Mutating a minibinder against a bacterial flavin reductase-like protein

The target was a flavin reductase-like domain-containing protein from bacteria, possibly just one domain of it.

Target sequence: MTEGDFRALMSLFPTGVAVVGALDGSGRPWGMTCSSLCSVSLSPPTLLVCVRSGSPTLAALERTGAFSVNLLHDEARDVAELFASGDPDRFRRTAWHLPDATAAGPHLRDAAHAVSDCRVDGVRRVGDHSVVFGRVVRVSVGTGPERAPLLYGLRRYAAWPSGGSVAEPGRSRPDPADEE

Starting minibinder: GSFDFDDFDSDDGGDDESDESIYKDVLQNKENFKVILRRLLANLDSEESLKHLIKLLEVGGEEFEDATEEVLEEA

Predicted structure:
């Protein structure tokens, strides 16, 4: 099995897209695009993200014990690409803010349709990445029009389909018994 | 996708050439500056944290003087 085989496998598993953000000890913002988000527990509310070893975002969140998770909406592809590129001007080119002094990291006001503020609950290195467990201490949802999530899969960005069936029990399909 | 295992090109360096360069993103608006100042004041517990506070106040200078005064009067 090659590294290319593993990348091909993962491309068949579509994800949402997030930007993980952190402030370092000086208050400087750091951030990187991430698709390795997973829910872990409801009680306590816990998520995880996987962050590349050597990432300054990882260094910042480890040092401060805090990070934000910015769930990107379907019109924020450019922001996803910007924060994946490491562009040194990415925080100048993206609307971001700190809602108050307890914010766990930068909030991407326009690009995110939801933001989680997390306290680091553990970090485990696994080869060239670290699994970062985050205790979710605050959830912020955008106040504007409801936005669909940005999707990534098959090495492509996509938007959540609009106008599809709303998933309501028993309303979107005939009962299989009707087909005898 | 490239960003699942990508960040070798993340910006983690080039901004250390001057004090203003280090704080360029914080100094882009006064509300973020005030929040960072409040955060530094709340966590003032070492020589390192004191150095960060002093530096932020130095690079904020006269442009952020009113914002600084507002935060300090809250303390």
């Amino acid at each position: 099995m090659t590294e290319g085989d593993f990348r091909a496998l993962m491309s068949l598993f579509p994800t949402g897209v997030a930007v993980v953000g952190a402030l370092d000890g000086s208050g400087r913002p750091w951030g990187m695009t991430c698709s390795s988000l997973c829910s872990v527990s409801l009680s306590p509310p816990t998520l995880l993200v996987c962050v590349r070893s050597g990432s300054p975002t990882l260094a910042a969140l480890e040092r401060t014990g805090a990070f934000s998770v910015n769930l990107l909406h379907d019109e924020a592809r450019d922001v996803a690409e910007l924060f994946a590129s490491g562009d040194p001007d990415r925080f100048r080119r993206t609307a971001w803010h700190l809602p108050d002094a307890t914010a766990a990291g930068p909030h991407l006001r326009d690009a995110a349709h939801a933001v989680s503020d997390c306290r680091v609950d553990g970090v485990r290195r696994v080869g060239d990445h670290s699994v970062v467990f985050g205790r979710v201490v605050r959830v912020s949802v955008g106040t504007g029009p409801e936005r669909a999530p940005l999707l990534y899969g098959l090495r492509r960005y996509a938007a959540w389909p609009s106008g599809g069936s709303v998933a309501e029990p028993g309303r979107s399909r005939p009962d299989p018994a009707d087909e005898e | 996708g490239s960003f699942d295992f990508d960040d070798f090109d993340s910006d983690d360096g080039g901004d250390d050439e001057s004090d203003e360069s280090i704080y360029k993103d914080v100094l882009q608006n006064k509300e973020n500056f005030k929040v960072i100042l409040r955060r530094l004041l709340a966590n003032l517990d070492s020589e390192e944290s004191l150095k960060h506070l002093i530096k932020l106040l130095e690079v904020g200078g006269e442009e952020f003087e009113d914002a600084t005064e507002e935060v300090l009067e809250e303390a």

Structures and outcomes alike were computed rather than measured, with each mutation judged by its predicted interface.

1. R39S, in the binder's second helix, ranked lower than the starting design. Arg39 had packed against the target's Leu23, whereas the serine design could not be placed on the target with confidence. Arginine has a long hydrocarbon stem that can lie against a leucine, and serine was probably too short to replace it. The starting design remained the parent.

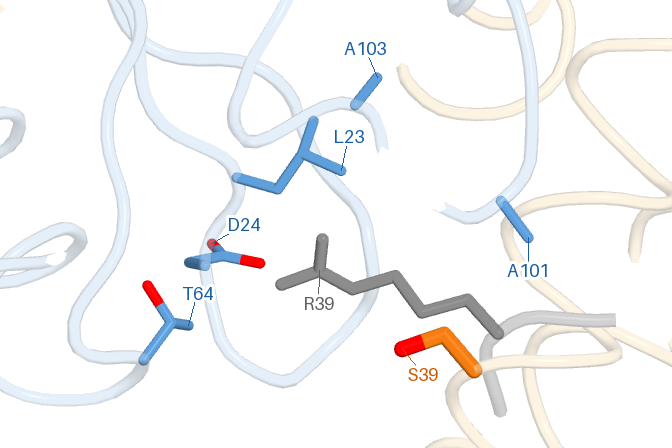
R39S near target Leu23, Ala101 and Ala103, with the old side chain in gray, the new one in orange and target residues in blue. These views use one predicted model apiece and draw its polar contacts as dashes; a bond that most other predictions lack is treated as absent in the text.

2. K24P and Q28R in the first helix, combined with N32R and V35I in the second, gave a far poorer predicted binder. In the parent, Lys24 had no consistent partner, while Gln28 hydrogen-bonded to the backbone of target Phe91 and lay against Trp96. Binder Asn32 also rested on Trp96 and bonded to the target's Leu98 backbone, and binder Val35 sat against target Leu98, Asp100 and Ala101. The mutant had no reliable pose. Proline may have disrupted the helix, or the larger side chains may have crowded the interface, but no single mutation could be blamed. None was kept.

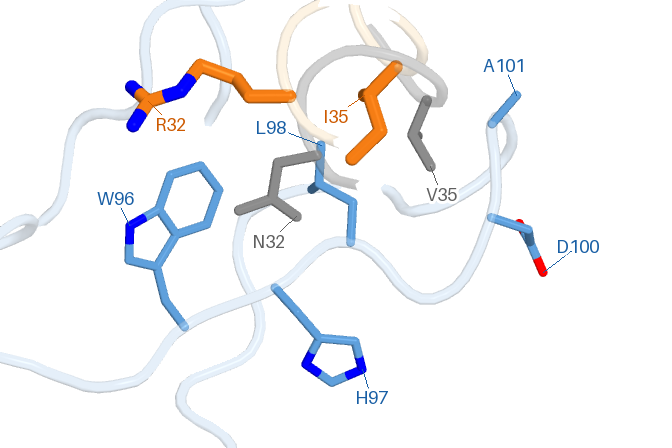
N32R and V35I laid onto the parent's pose, beside target Trp96, His97, Leu98, Asp100 and Ala101.

3. With S21A, in the first helix, the ranking was essentially unchanged. Neither serine nor alanine held a lasting contact with the target, although binder His52, in the third helix, lost its packing on target Gly25. Alanine generally suits a helix, but here it brought no evident benefit, and the parent was retained.

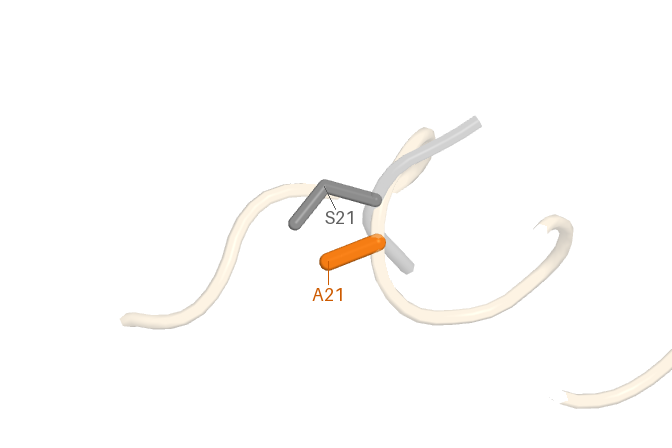
S21A, with no target residue close enough to be drawn.

4. The calculation was indifferent to S10G, in the binder's long N-terminal loop. Ser10 had only grazed target Arg52 and Pro56, and glycine was similarly tentative near Arg52, Ala84 and Ser85. Elsewhere, binder Phe8 settled on target Thr33 and binder Lys24 on target Arg92. The serine side chain seemed dispensable, but its removal was not carried forward.

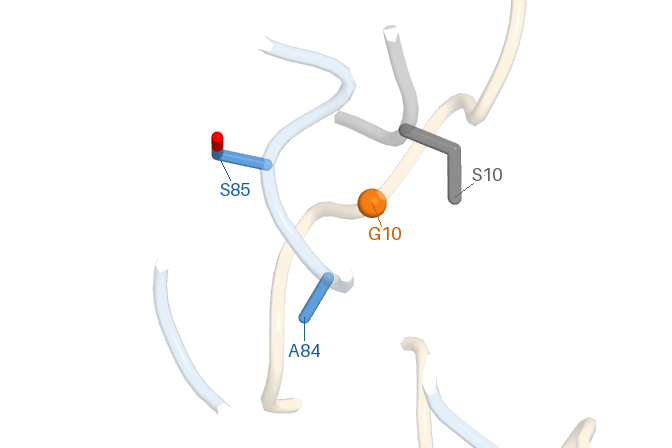
S10G near target Ala84 and Ser85, with the old binder laid onto the new pose.

5. D11I, in the same loop, ranked level with the parent. Asp11 had made a salt bridge with target Arg90 and a backbone-to-backbone hydrogen bond with Gly86. Isoleucine gave up the salt bridge, kept the backbone bond, added another to target Ala84 and packed on Ser85. Binder Asp4 also paired with target Arg155, while binder Gln28 left Trp96. Gains and losses may have cancelled, and main-chain bonding evidently did not require an aspartate. The parent stayed.

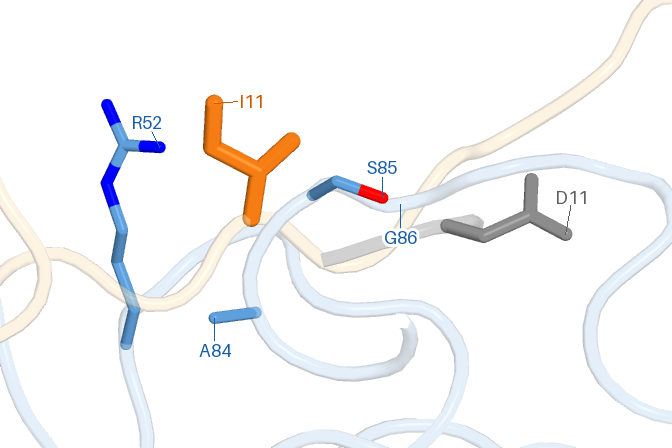
D11I among target Arg52, Ala84, Ser85 and Gly86, with the old binder laid onto the new pose.

6. R38V, in the second helix, left the modelled interface about as good as before. Arg38 had brushed target Ala101, and valine packed against it, a reasonable match of small nonpolar groups. Binder Gln28 meanwhile exchanged target Trp96 for Arg92. The closer contact did not amount to an advantage, so the mutation was set aside.

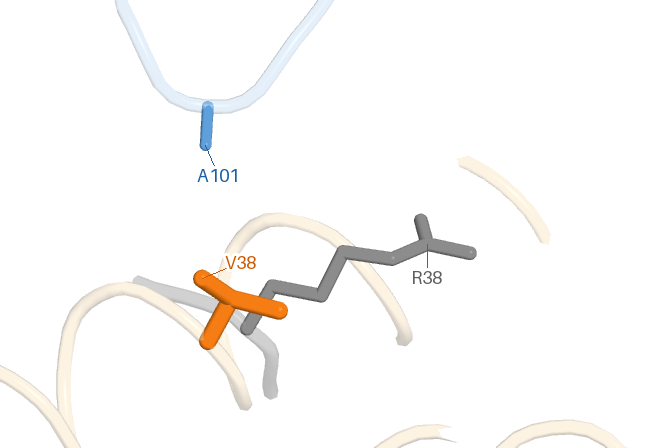
R38V beside target Ala101.

7. Q28F, in the first helix, was neither favored nor disfavored. Glutamine's hydrogen bond to the target's Phe91 backbone and its packing on Trp96 both disappeared, and phenylalanine found no stable partner despite the aromatic residues nearby. Binder Phe8 gained packing on target Thr33. The Gln28 contacts thus appeared to matter little, and the parent was unchanged.

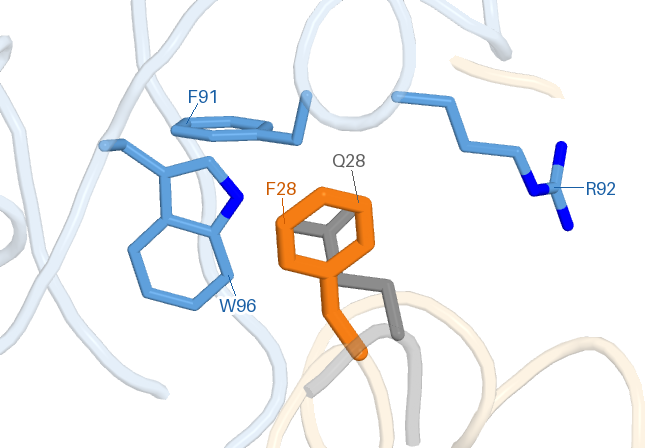
Q28F near target Phe91, Arg92 and Trp96.

8. N32V, in the second helix, was predicted to diminish binding sharply. Asn32 had packed on target Trp96 while hydrogen-bonding to the backbone of Leu98, and with valine the model found no convincing pose. Valine is similar in size but has no side-chain amide, and it branches close to the backbone. The site probably needed both the shape and the polar group of asparagine. This result also made N32R a plausible contributor to the decline in design 2. Asn32 was kept.

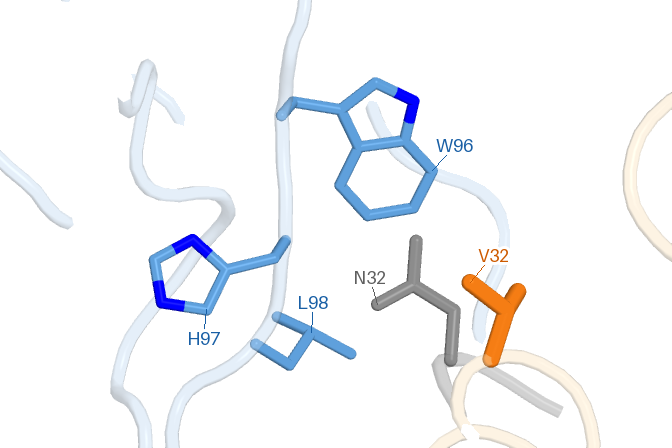
N32V laid onto the parent's pose, next to target Trp96, His97 and Leu98.

9. G1A, F3W, F5L and D11Y, all in the N-terminal loop, together ranked about the same as the parent. Gly1 had skimmed target Arg7 and Tyr152, whereas alanine had no regular contact. Phe3 had rested on target Ser35 and Tyr152, and tryptophan lay on Ala84 and Ser85 instead. Phe5 had packed on target Phe6, while leucine reached Val17, Thr33, Tyr152 and Tyr157 and bonded through its backbone to Ser35 and Tyr152. Tyr11 lacked the aspartate's salt bridge to target Arg90 but packed on Arg52, Ser85 and Gly86, with backbone bonds to Ala84 and Gly86.

So much rearrangement with so little effect suggested that the loop had several comparable placements, and that a longer contact list did not by itself make a better design. None of these mutations was adopted.

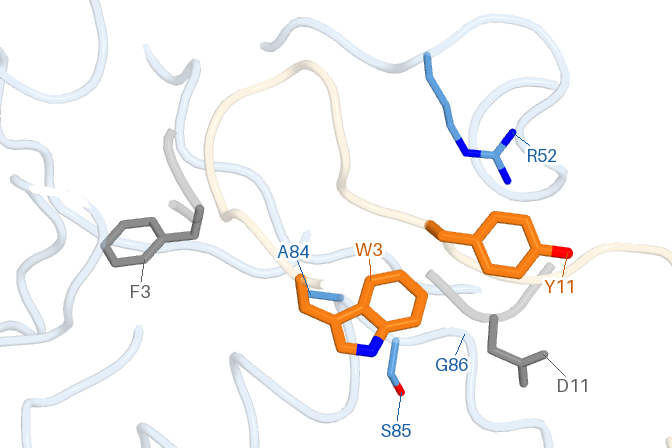
D11Y and F3W near target Arg52, Ala84, Ser85 and Gly86, with the old binder laid onto the new pose.

10. With F8D and D9G in the N-terminal loop, S21A in the first helix and N29S in the turn after it, the modelled interface improved. Phe8 had lightly touched target Arg52 and Asp9 had grazed Ser85 and Gly86. Their replacements made equally faint contact around target Ala84 and Ser85, and binder positions 21 and 29 had no consistent partner before or after. The clearer gains lay nearer the N terminus, where binder Ser2 and Asp4 packed on target Tyr152 and the Phe3 backbone bonded to target Arg7. Binder Gln28 lost its packing on Trp96.

Exchanging a bulky ring for an acid and adding a flexible glycine may have let the loop settle differently. S21A had been neutral alone, but no individual mutation could be credited. This design became the parent, carrying all four.

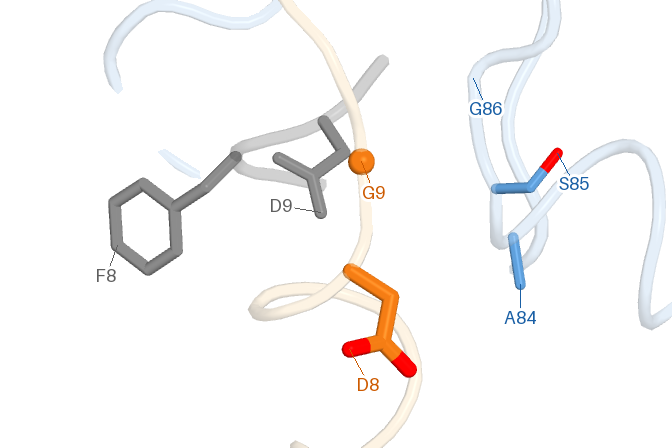
F8D and D9G near target Ala84, Ser85 and Gly86, with the old binder laid onto the new pose.

11. G1S, at the binder's N terminus, made no appreciable difference to the new parent's rank. Gly1 had hovered near target Met10, Thr15, Ser35 and Ser36, and serine packed on Met10. Binder Ser2 gained hydrogen bonds to the backbone of target Ser35 and Ser36 but left Tyr152. This looked like an even trade, and Gly1 stayed.

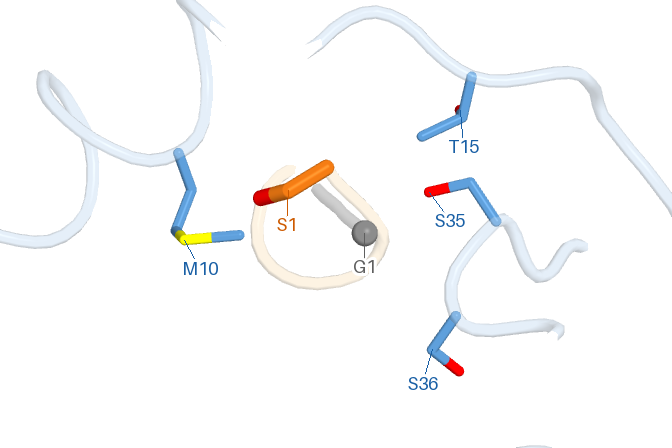
G1S among target Met10, Thr15, Ser35 and Ser36.

12. D12A, further along the loop, was about as good a predicted binder as the parent. Aspartate had made only glancing contact with target Pro56, as alanine did with Gly86. In the first helix, binder Asp25 gained a salt bridge with target Arg92 while binder Lys24 lost one with target Asp89, perhaps offsetting each other. The mutation was not retained.

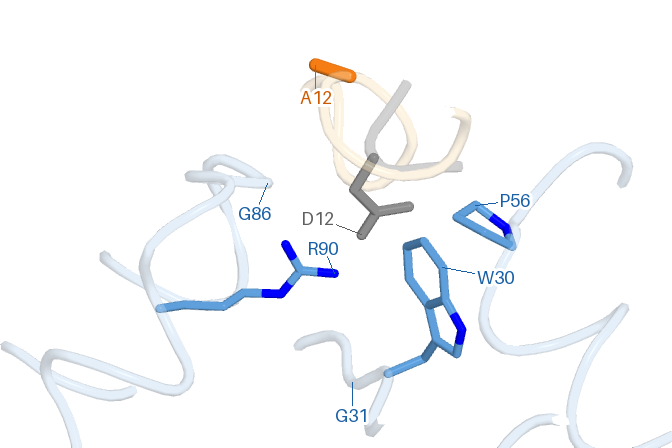
D12A near target Trp30, Gly31, Pro56, Gly86 and Arg90.

13. The calculation disfavored R39I, in the second helix. In the parent, Arg39 both packed on target Leu23 and hydrogen-bonded to the backbone of Ala103. Isoleucine kept the Leu23 contact and added Gly25, but could not supply that bond. Binder Leu40 gained packing on target Ser26 as binder Tyr23 lost it, and the salt bridge from binder Lys24 to target Asp89 disappeared. Taken with R39S, this suggested that the site wanted arginine's reach and polar tip as well as its packing. Arg39 was kept.

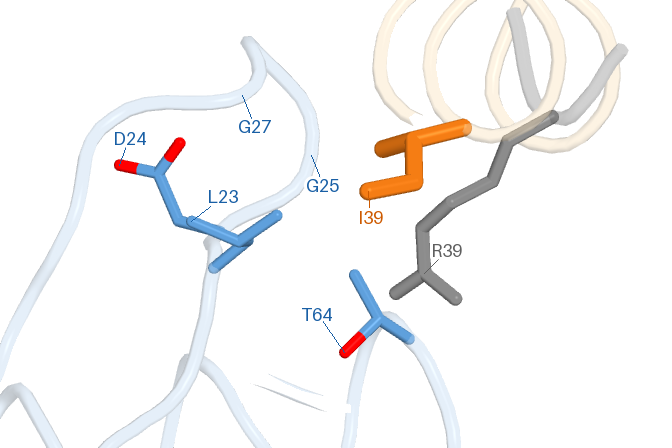
R39I near target Leu23, Asp24, Gly25 and Gly27, with the old binder laid onto the new pose.

14. K24N, in the first helix, ranked lower. Lys24 had formed a salt bridge with target Asp89, whereas the shorter, uncharged asparagine merely brushed Arg92. Binder Tyr23 also came away from target Ser26. A long, positive side chain probably helped hold this helix in place, although design 12 had lost the same salt bridge without penalty while gaining another. The parent was retained.

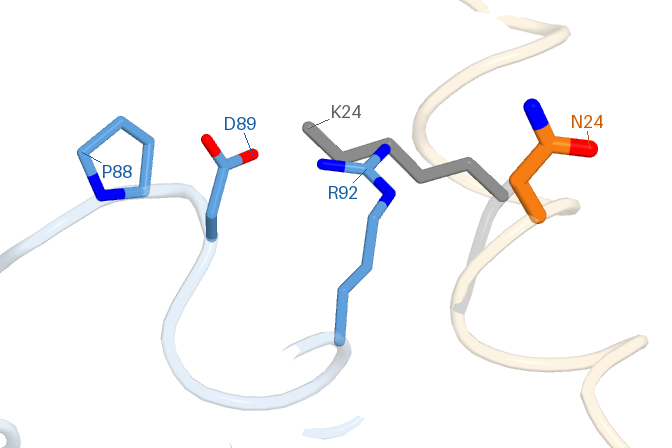
K24N near target Pro88, Asp89 and Arg92.

15. D7S and D15L in the N-terminal loop, together with N32Q and I36M in the second helix, caused the modelled interface to deteriorate markedly. Ser7 lost the aspartate's salt bridge to target Arg7 and only skimmed Ala84 and Ser85. Leu15 grazed target Arg28, where aspartate had had no steady partner. Gln32 preserved the packing on target His97 and the bond to the Leu98 backbone but lost Trp96, and Met36 kept target Gly27 but lost Leu98.

The first helix also shed contacts with target Ser26, Pro29 and Asp89. New ones, including binder Val26 on target Trp96 and binder Asp11 with target Arg90, did not compensate. Longer side chains at positions 32 and 36 may have shifted the helices, but the mutations were not tested separately. All were discarded.

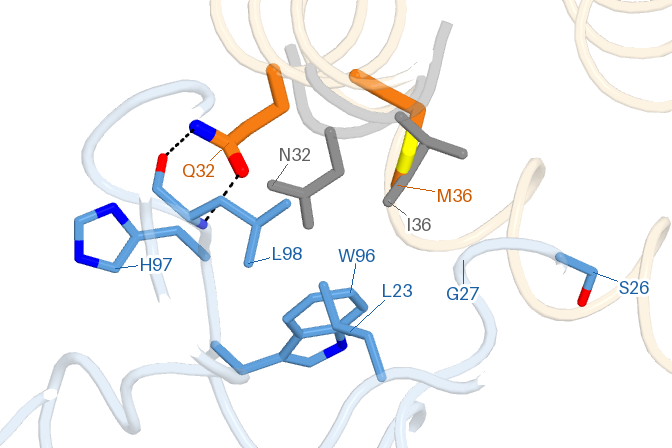
N32Q and I36M near target Gly27, Trp96, His97 and Leu98.

16. F3I and S10Y in the N-terminal loop, plus R39F and L40F in the second helix, ranked far below the parent. Phe3 had packed on target Phe6 and His129 and bonded through its backbone to Arg7, and binder Arg39 had engaged target Leu23 and Ala103. Ser10 had been only loosely near target Arg52, and Leu40 near Gly25 and Ser26. No dependable pose emerged for the mutant. Losing Arg39 was a likely contributor, given designs 1 and 13, although the other mutations may have added to the decline. The parent stood.

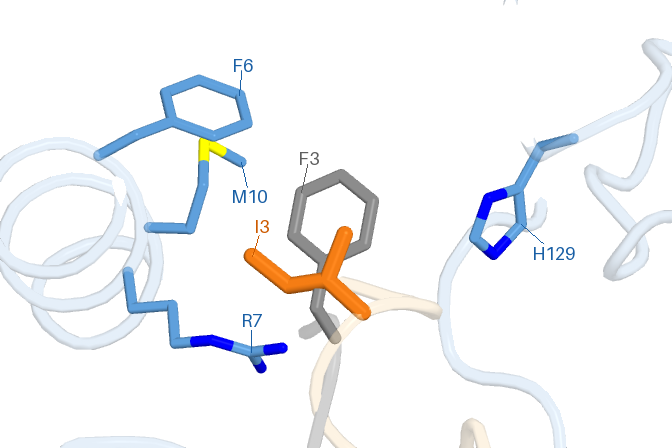
F3I beside target Phe6, Arg7, Met10 and His129.

17. D19P, early in the first helix, was predicted to boost binding. Neither residue made a sustained contact with the target, and the only gain was a hydrogen bond from binder Asp25 to the backbone of target Arg92. Local contacts therefore did not explain the result. Proline is often well accommodated at the start of a helix, and its rigidity may have steadied this one. The design became the parent.

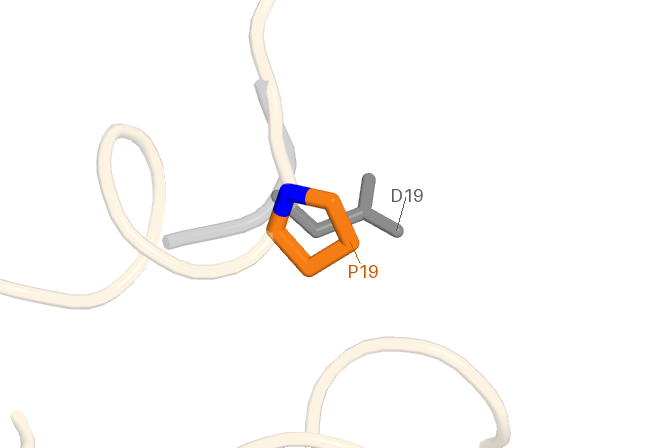
D19P, with no target residue near enough to be shown.

18. I36V, in the second helix, gave a better predicted binder. Ile36 had packed on target Gly27 and Leu98, and valine, one methyl group smaller, retained only Gly27. Binder Asp7 gained packing on target Ser85. The contacts offered no clear explanation, since methionine in design 15 had also lost Leu98. One possibility was that a smaller side chain let the helix sit more comfortably against Gly27. The mutation was carried forward.

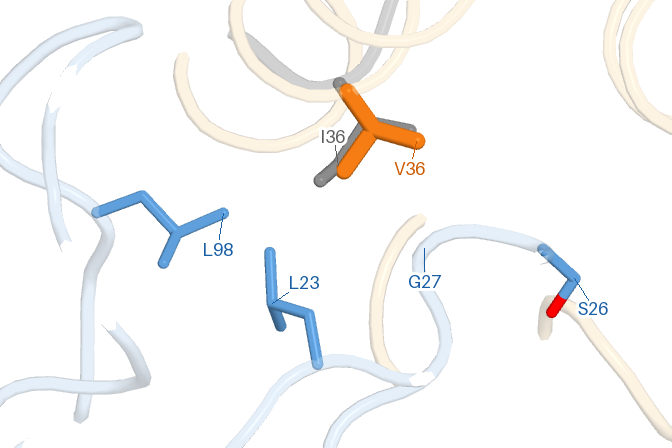
I36V near target Leu23, Ser26, Gly27 and Leu98.

Design 18 was the best overall and ranked far higher than the start, with a confidently predicted interface. It carried F8D, D9G, D19P, S21A, N29S and I36V.

Final minibinder: GSFDFDDDGSDDGGDDESPEAIYKDVLQSKENFKVVLRRLLANLDSEESLKHLIKLLEVGGEEFEDATEEVLEEA

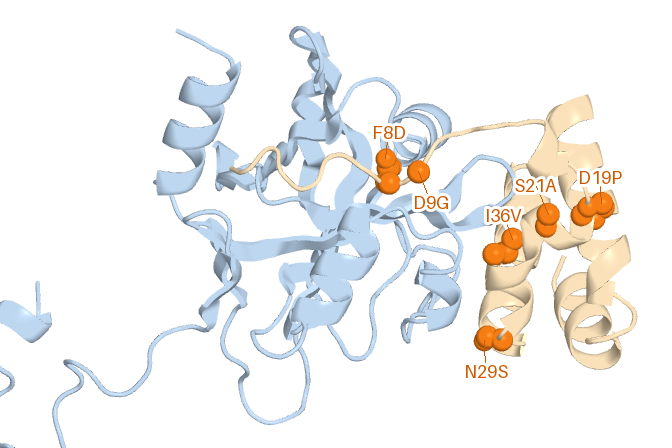
The final complex, with the target in pale blue, the binder in pale orange and side chains that differ from the start as orange spheres.

The predictions most clearly favored preserving the contacts of the binder's helices. Position 32 suited a compact amide, asparagine, lying on target Trp96 and His97 and bonding to the Leu98 backbone. Position 39 suited arginine, with its stem on target Leu23 and a hydrogen bond to the Ala103 backbone, and position 24 suited lysine opposite target Asp89. Between these, valine was preferred to isoleucine at position 36, against target Gly27, while Val35 covered Leu98 and Asp100. Proline at position 19 helped without contacting the target.

The binder's N-terminal loop supplied aromatic and acidic contacts. In the final model, Phe3 lay on target Phe6, Met10 and His129, and Phe5 on a patch including Thr33, Tyr152 and Tyr157. Binder Asp4 paired with target Arg155, and binder Asp8 paired with target Arg52 while hydrogen-bonding to Ser55 and Thr57. These assignments were less certain, because the loop moved between designs and tolerated several substitutions.

The calculation argued against valine at position 32, serine or isoleucine at 39 and asparagine at 24, and every combination that enlarged residue 32 fared badly. Extra hydrophobic contact at positions 11 and 38 brought no gain. Overall, the predictions favored a binder that kept its helical polar anchors and used compact nonpolar side chains between them.